Shaping a minibinder for an archaeal mannose-6-phosphate isomerase domain

A lone tyrosine, able both to pack and to hydrogen bond, sits among the largely hydrophobic strands of this binding site. The target is a mannose-6-phosphate isomerase type II C-terminal domain-containing protein from the DPANN group, and its partner was an 89-residue minibinder.

Target sequence: MKIVNRPWGHFNQFVKNKKCTVKILEIKPKQELSLQYHRKRKEIWYFLTDGYVQIGLEKKKVKKGELIVIKKRVAHRVFSKDKKVVWLEISVGKFRERDEVRIEDKYGRAR

Starting binder: GRKEILRDLRKEFKKLKEQFAEKGKAHVEATVGGLPLELEMERRGKIAYQLLKVGEGKPIRAKFPVEEVDDYVELMKKAALALIVYILQ

Predicted complex (target, then binder):
Amino acid sequence: MKIVNRPWGHFNQFVKNKKCTVKILEIKPKQELSLQYHRKRKEIWYFLTDGYVQIGLEKKKVKKGELIVIKKRVAHRVFSKDKKVVWLEISVGKFRERDEVRIEDKYGRAR
Amino acid sequence: GRKEILRDLRKEFKKLKEQFAEKGKAHVEATVGGLPLELEMERRGKIAYQLLKVGEGKPIRAKFPVEEVDDYVELMKKAALALIVYILQ
Repeated sequence: MKIVNRPWGHFNQFVKNKKCTVKILEIKPKQELSLQYHRKRKEIWYFLTDGYVQIGLEKKKVKKGELIVIKKRVAHRVFSKDKKVVWLEISVGKFRERDEVRIEDKYGRAR
Repeated sequence: GRKEILRDLRKEFKKLKEQFAEKGKAHVEATVGGLPLELEMERRGKIAYQLLKVGEGKPIRAKFPVEEVDDYVELMKKAALALIVYILQ
């Protein structure tokens, strides 16, 4: 297991290979992840706490235990308000270079 | 540790795959890392339905094409590992 730190929090990466990744991500209160999409991969999010998501243009609250499927080419992000957010992320698909496209990045990492 | 958890998960997911291959239906209950583990998989035509439950958490359910069974079993095994490690920390 690898711990990766980011300005918004951290994630524990349990697997990374050409077909999939499995992570548990935790973001601090009052944080937003990059708005991004994947060209060739889909993601499954399983929430371990309540949280907030943006899917396309829609922002909504999600509850602990909720499962969200992110289809390829759909813009997505997780964000937090007053409490931290923790979720399991499973990413599946054929990996290709530059599969991820960042659209917005509060932390200055957008293309 | 994590090595023992992964070894146990491999064993239980092997049982799941063997039952599914033999009968098109599988149900496995075990204890891994001191936590209850429940696995199910069932073929319905060209689609397989899979369930993963770890500890007191809500079940994770997925469906996928039957020809992709090996990939999705591996994926759910990895998800189980991640959940167990998170809960035990």

The binder began with its second helix lying across the target's strands, with further contacts from its first helix, a loop and its fourth strand. Every structure and binding outcome here was computed, and none was measured at the bench.

Trial 1. K58L replaced a binder loop lysine that packed against the target's Gly65 and hydrogen bonded through its own backbone to Tyr46. Predicted binding was weaker, and the complex could not be placed with confidence. Leucine keeps the same backbone groups, so the loss probably arose from the side chain.

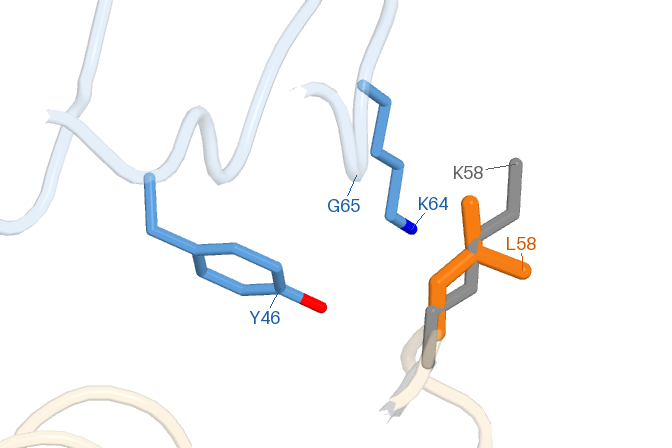
K58L near the target's Tyr46, Lys64 and Gly65, with the old side chain gray, the new one orange and target residues blue. Only one of the repeated predictions is pictured each time, with dashes for its possible hydrogen bonds; a bond that most other predictions lack is treated as absent in the text.

Trial 2. In the same loop, G57D changed a glycine that only grazed the target's Tyr46. Expected affinity stayed about level. The aspartate formed a salt bridge with the target's Lys64, but such a pair may do little more than repay the cost of shedding water.

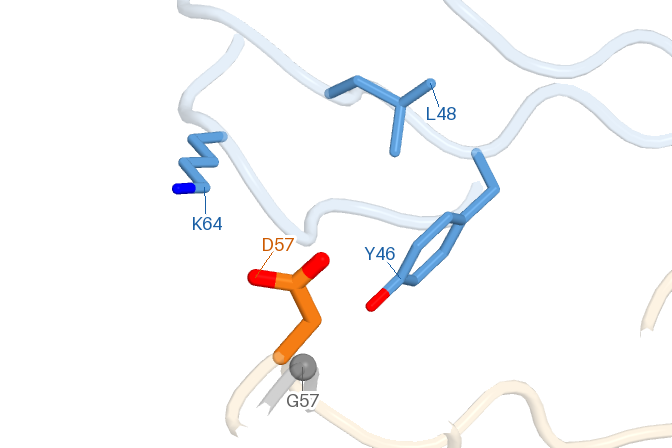
G57D beside the target's Tyr46, Leu48 and Lys64.

Trial 3. D71N neutralized a second-helix aspartate that formed a salt bridge with the target's Lys19. Predicted binding was essentially unchanged. Asparagine scarcely reached that lysine, suggesting that the bridge contributed little.

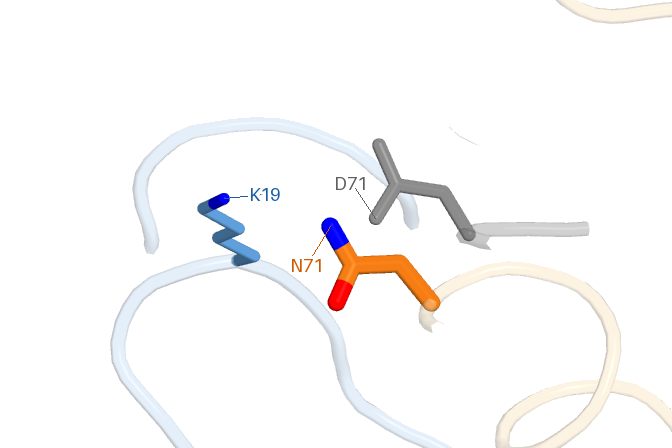
D71N with the target's Lys19.

Trial 4. Further along that helix, L83F put a ring where leucine had rested on the target's Leu88. The change was expected to reduce affinity. No reliable binding arrangement emerged; perhaps the larger, more rigid phenylalanine fitted this hydrophobic spot poorly.

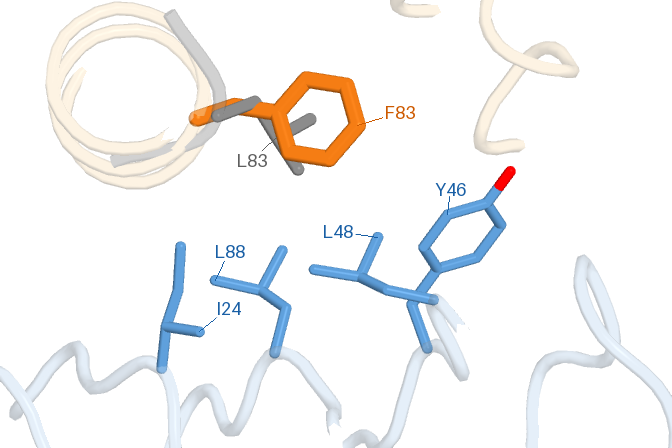
L83F among the target's Ile24, Tyr46, Leu48 and Leu88.

Trial 5. K58M gave an unbranched, neutral side chain to the loop position touching the target's Tyr46 and Gly65. Binding was predicted to weaken, and the pose was uncertain. Since methionine and leucine both fell short, lysine's charged tip may matter, although its contacts did not show why.

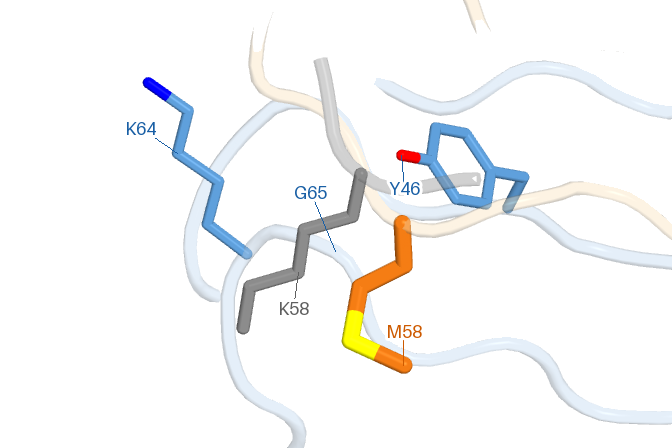
K58M near the target's Tyr46, Lys64 and Gly65.

Trial 6. Y86M replaced the tyrosine near the end of the binder's second helix, which lay against the target's Ile24, Leu48 and Val86. Predicted binding was far weaker, with no dependable pose. A flexible methionine probably could not cover that patch as a broad ring did.

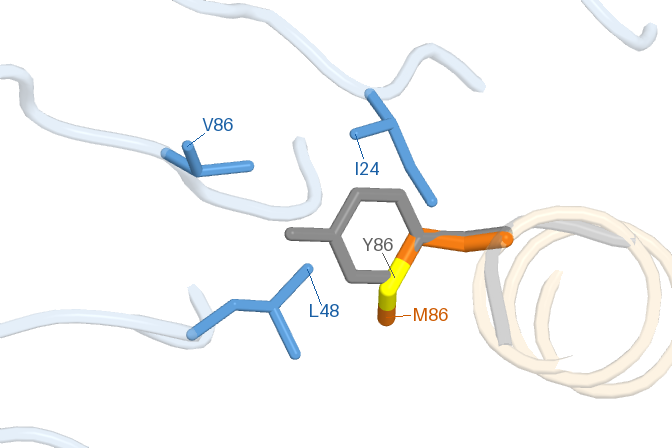
Y86M laid onto the earlier design's pose, with the target's Ile24, Leu48 and Val86.

Trial 7. K78Y exchanged a second-helix lysine that leaned on the target's Val15 for tyrosine. This was expected to enhance affinity greatly, and the variant became the best design so far. The ring reached both Val15 and Val22 of the target, while the binder's Leu81 gained contact with the target's Phe14. An aromatic face likely suited these valines better than a charged chain.

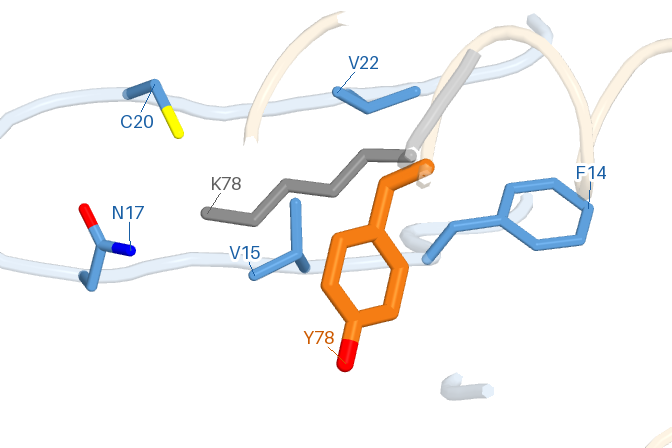
K78Y among the target's Phe14, Val15, Asn17, Cys20 and Val22.

Trial 8. With K78Y carried forward, A82L enlarged a second-helix alanine nestled against the target's Phe14 and Ile24. Predicted affinity fell sharply, and the binder had no trustworthy placement. Alanine probably allowed a close approach that leucine obstructed.

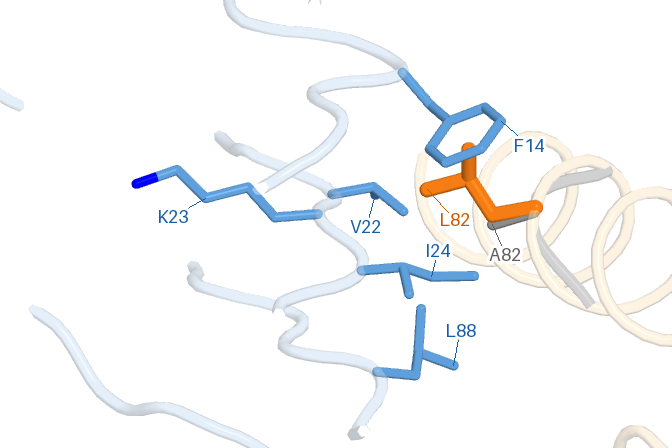
A82L laid onto the earlier design's pose, near the target's Phe14, Val22, Ile24 and Leu88.

Trial 9. Y86L put a branched aliphatic residue in place of the ring contacting the target's Ile24, Leu48 and Val86. Much weaker binding was predicted. The pose was too uncertain to interpret, but leucine, like methionine, suggested that hydrophobicity alone was insufficient here.

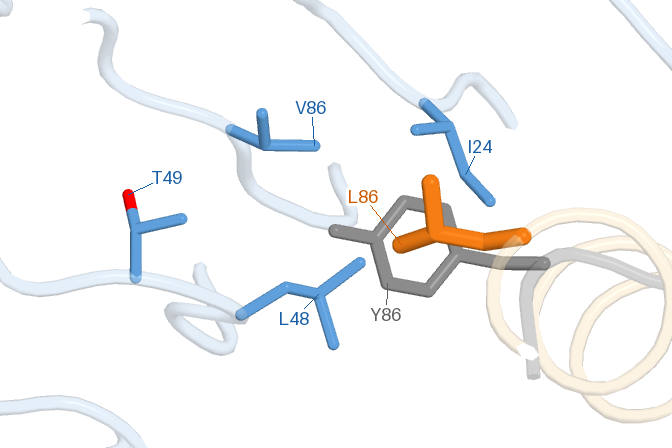
Y86L beside the target's Ile24, Leu48, Thr49 and Val86.

Trial 10. A82W placed tryptophan where the binder's alanine met the target's Phe14 and Ile24. The change was expected to reduce affinity severely, and it left the docking unresolved. Both larger residues tried here pointed to a lack of room.

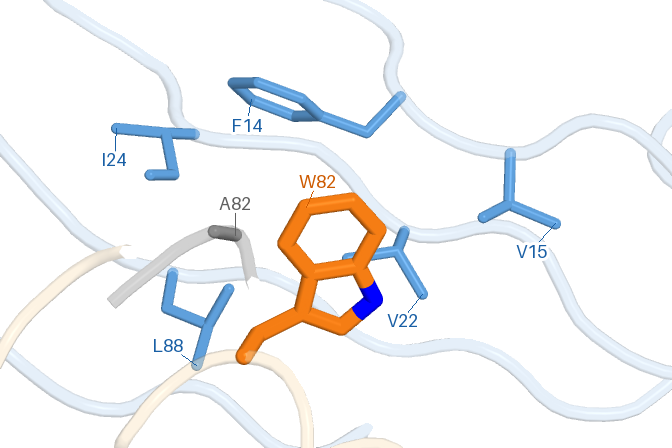
A82W among the target's Phe14, Val15, Val22, Ile24 and Leu88.

Trial 11. Y86M was repeated, now alongside the binder's Tyr78, removing the ring from the target's Ile24, Leu48 and Val86. Predicted binding was again far weaker, without a credible pose. Better packing elsewhere on the helix apparently could not compensate for this tyrosine.

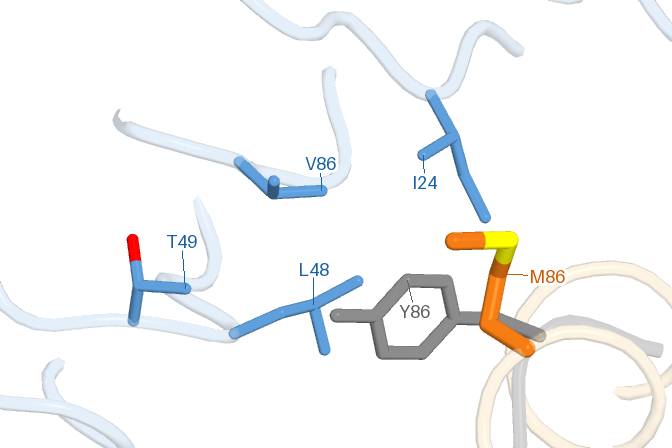
Y86M with the target's Ile24, Leu48, Thr49 and Val86.

Trial 12. Y78I substituted isoleucine for the tyrosine covering the target's Val15 and Val22. Expected affinity dropped steeply, and no arrangement was well supported. Isoleucine is shorter and less favorable in helices, so tyrosine's advantage over lysine probably involved reach and shape, beyond any benefit of removing a charge.

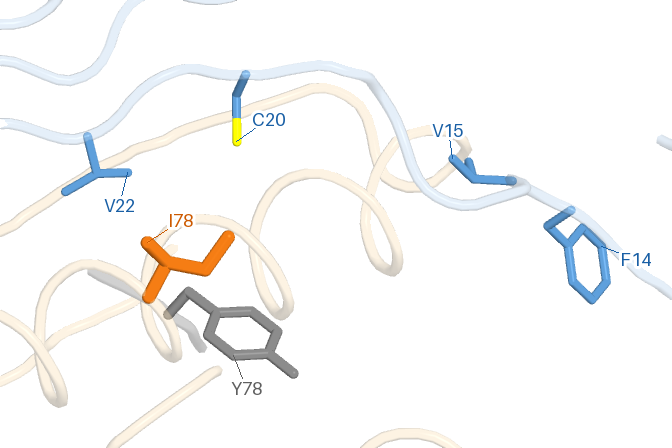
Y78I near the target's Phe14, Val15, Cys20 and Val22.

Trial 13. K77R altered a second-helix lysine that had no consistent contact with the target. Predicted binding held steady. Arginine kept the charge and likewise found no lasting partner, which plausibly explained the indifference.

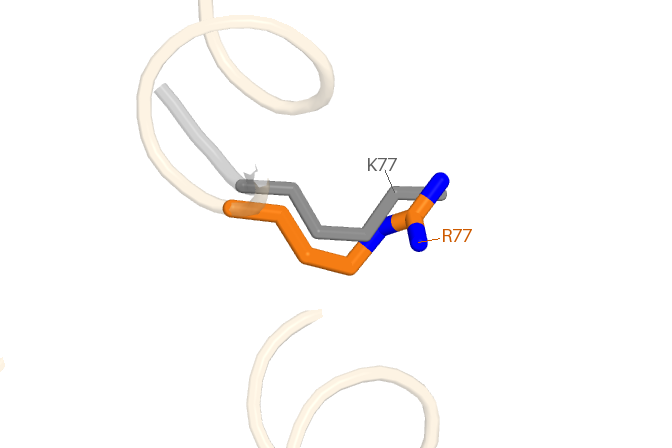
K77R, with no target residue close enough to be drawn.

Trial 14. L81D introduced a charge at a second-helix leucine touching the target's Phe14. There was little difference in predicted affinity. Aspartate only brushed Phe14; meanwhile, the binder's Tyr78 gained contact with the target's Cys20, and the binder's Ala79 lost the target's Ile90. Position 81 may lie at a tolerant rim of the interface.

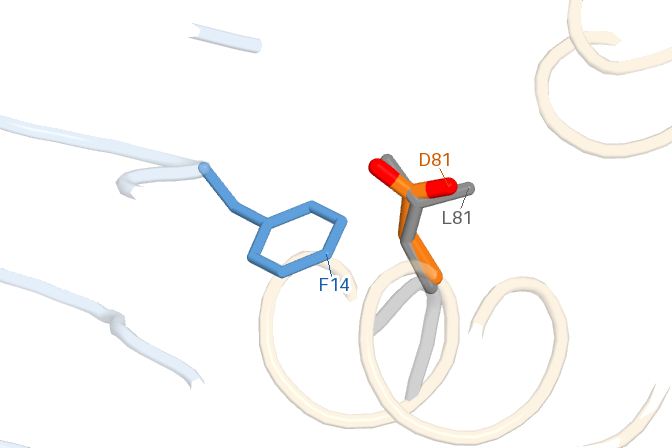
L81D beside the target's Phe14.

Trial 15. D71Y replaced the aspartate that packed against the target's Lys19 and paired with its charge. Binding was predicted to remain about the same. Tyrosine hydrogen bonded to the target's backbone at Lys19 and Gly93 and rested on Lys19 and Val92. As with asparagine, different contacts brought no clear benefit, suggesting a permissive position.

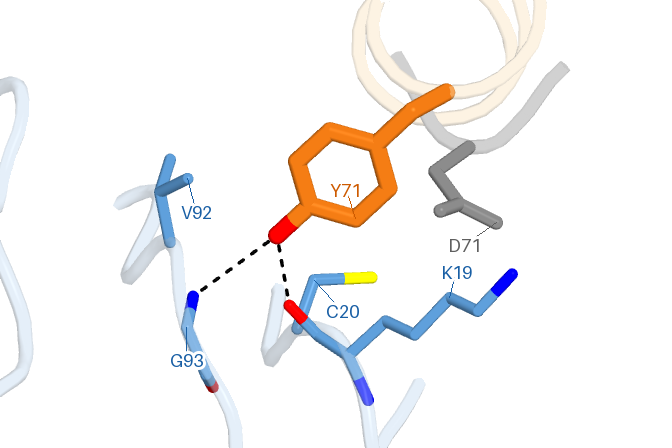
D71Y among the target's Lys19, Cys20, Val92 and Gly93.

Trial 16. In the first helix, R2E reversed the charge of an arginine lying against the target's Met1. Predicted binding was stronger, and the change joined K78Y in the best design so far. Glutamate kept the packing and added a hydrogen bond to Met1's backbone, a plausible source of the gain. The binder's Tyr72 also traded packing on the target's Val92 for a hydrogen bond to its Lys42.

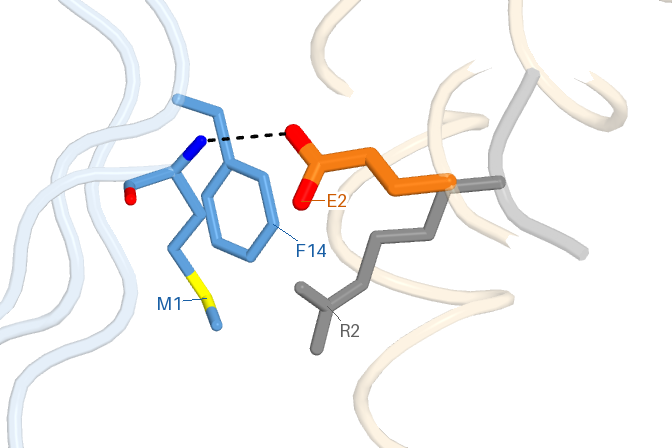
R2E with the target's Met1 and Phe14.

Trial 17. E2F swapped that glutamate, with its packing and hydrogen bond to the target's Met1, for phenylalanine. A large reduction in affinity was expected. The ring touched the target's Met1 and Phe14, but the hydrogen bond was gone. Together with the arginine result, this suggested a preference for a hydrogen-bond acceptor or negative charge.

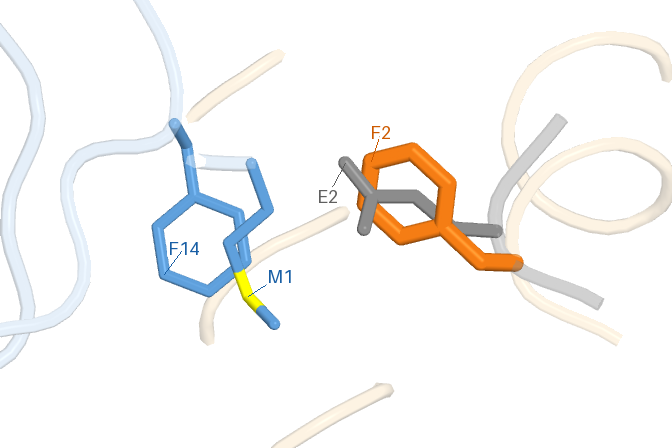
E2F with the target's Met1 and Phe14.

Trial 18. L75A trimmed a second-helix leucine that, in the best design so far, contacted the target's Ile90 and Val92. Predicted binding was far stronger, and the change was kept. Alanine settled against the target's Cys20. The binder's Ile60 and Tyr72 picked up packing on the target's Leu67 and Val92, respectively, and its Glu74 hydrogen bonded to the target's Asn17, although its Asp71 lost the salt bridge. Removing bulk may have let the helix sit more snugly.

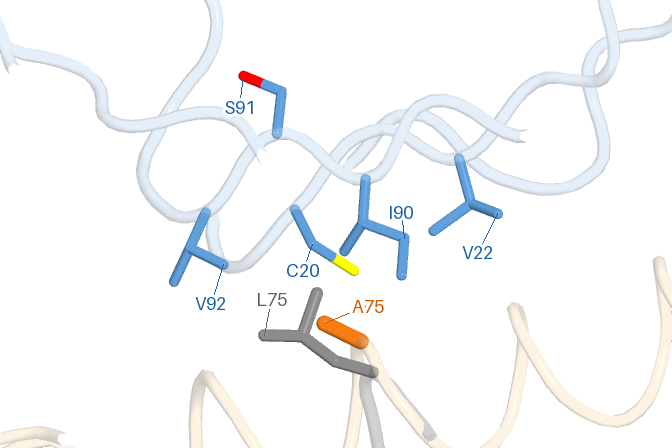
L75A among the target's Cys20, Val22, Ile90, Ser91 and Val92.

The best design overall combined R2E, L75A and K78Y. It had a confidently modelled interface and was predicted to bind far more strongly than the start.

Final binder: GEKEILRDLRKEFKKLKEQFAEKGKAHVEATVGGLPLELEMERRGKIAYQLLKVGEGKPIRAKFPVEEVDDYVEAMKYAALALIVYILQ

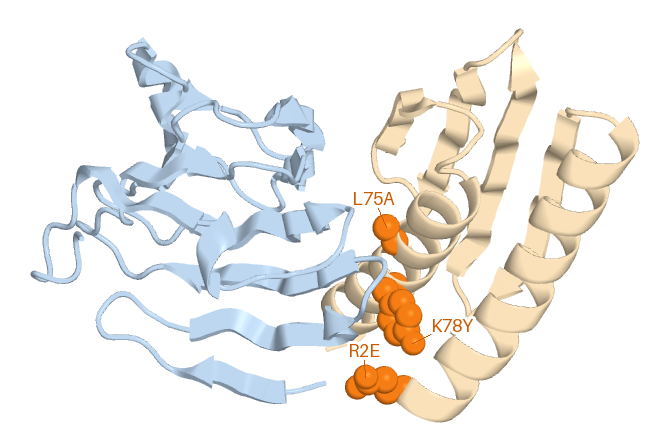
The whole final complex, with the target pale blue, the binder pale orange and side chains that differ from the start as orange spheres.

For this target, the predictions favored a helix that mixed broad rings with small side chains against the hydrophobic strands. The binder's Tyr78 covered the target's Phe14, Val15 and Val22, and its Tyr86 covered the target's Ile24, Leu48 and Val86. Alanine was preferred at binder positions 75 and 82, and leucine over phenylalanine at 83. Outside that helix, the predictions favored the binder's Glu2 beside the target's Met1 and its Lys58 beside the target's Tyr46.

Binder positions 57, 71, 77 and 81 tolerated the changes tried, and extra contacts there did not raise predicted affinity. The choices to avoid were aliphatic replacements for Tyr78 or Tyr86, added bulk at 75, 82 or 83, and hydrophobic residues at 2 or 58.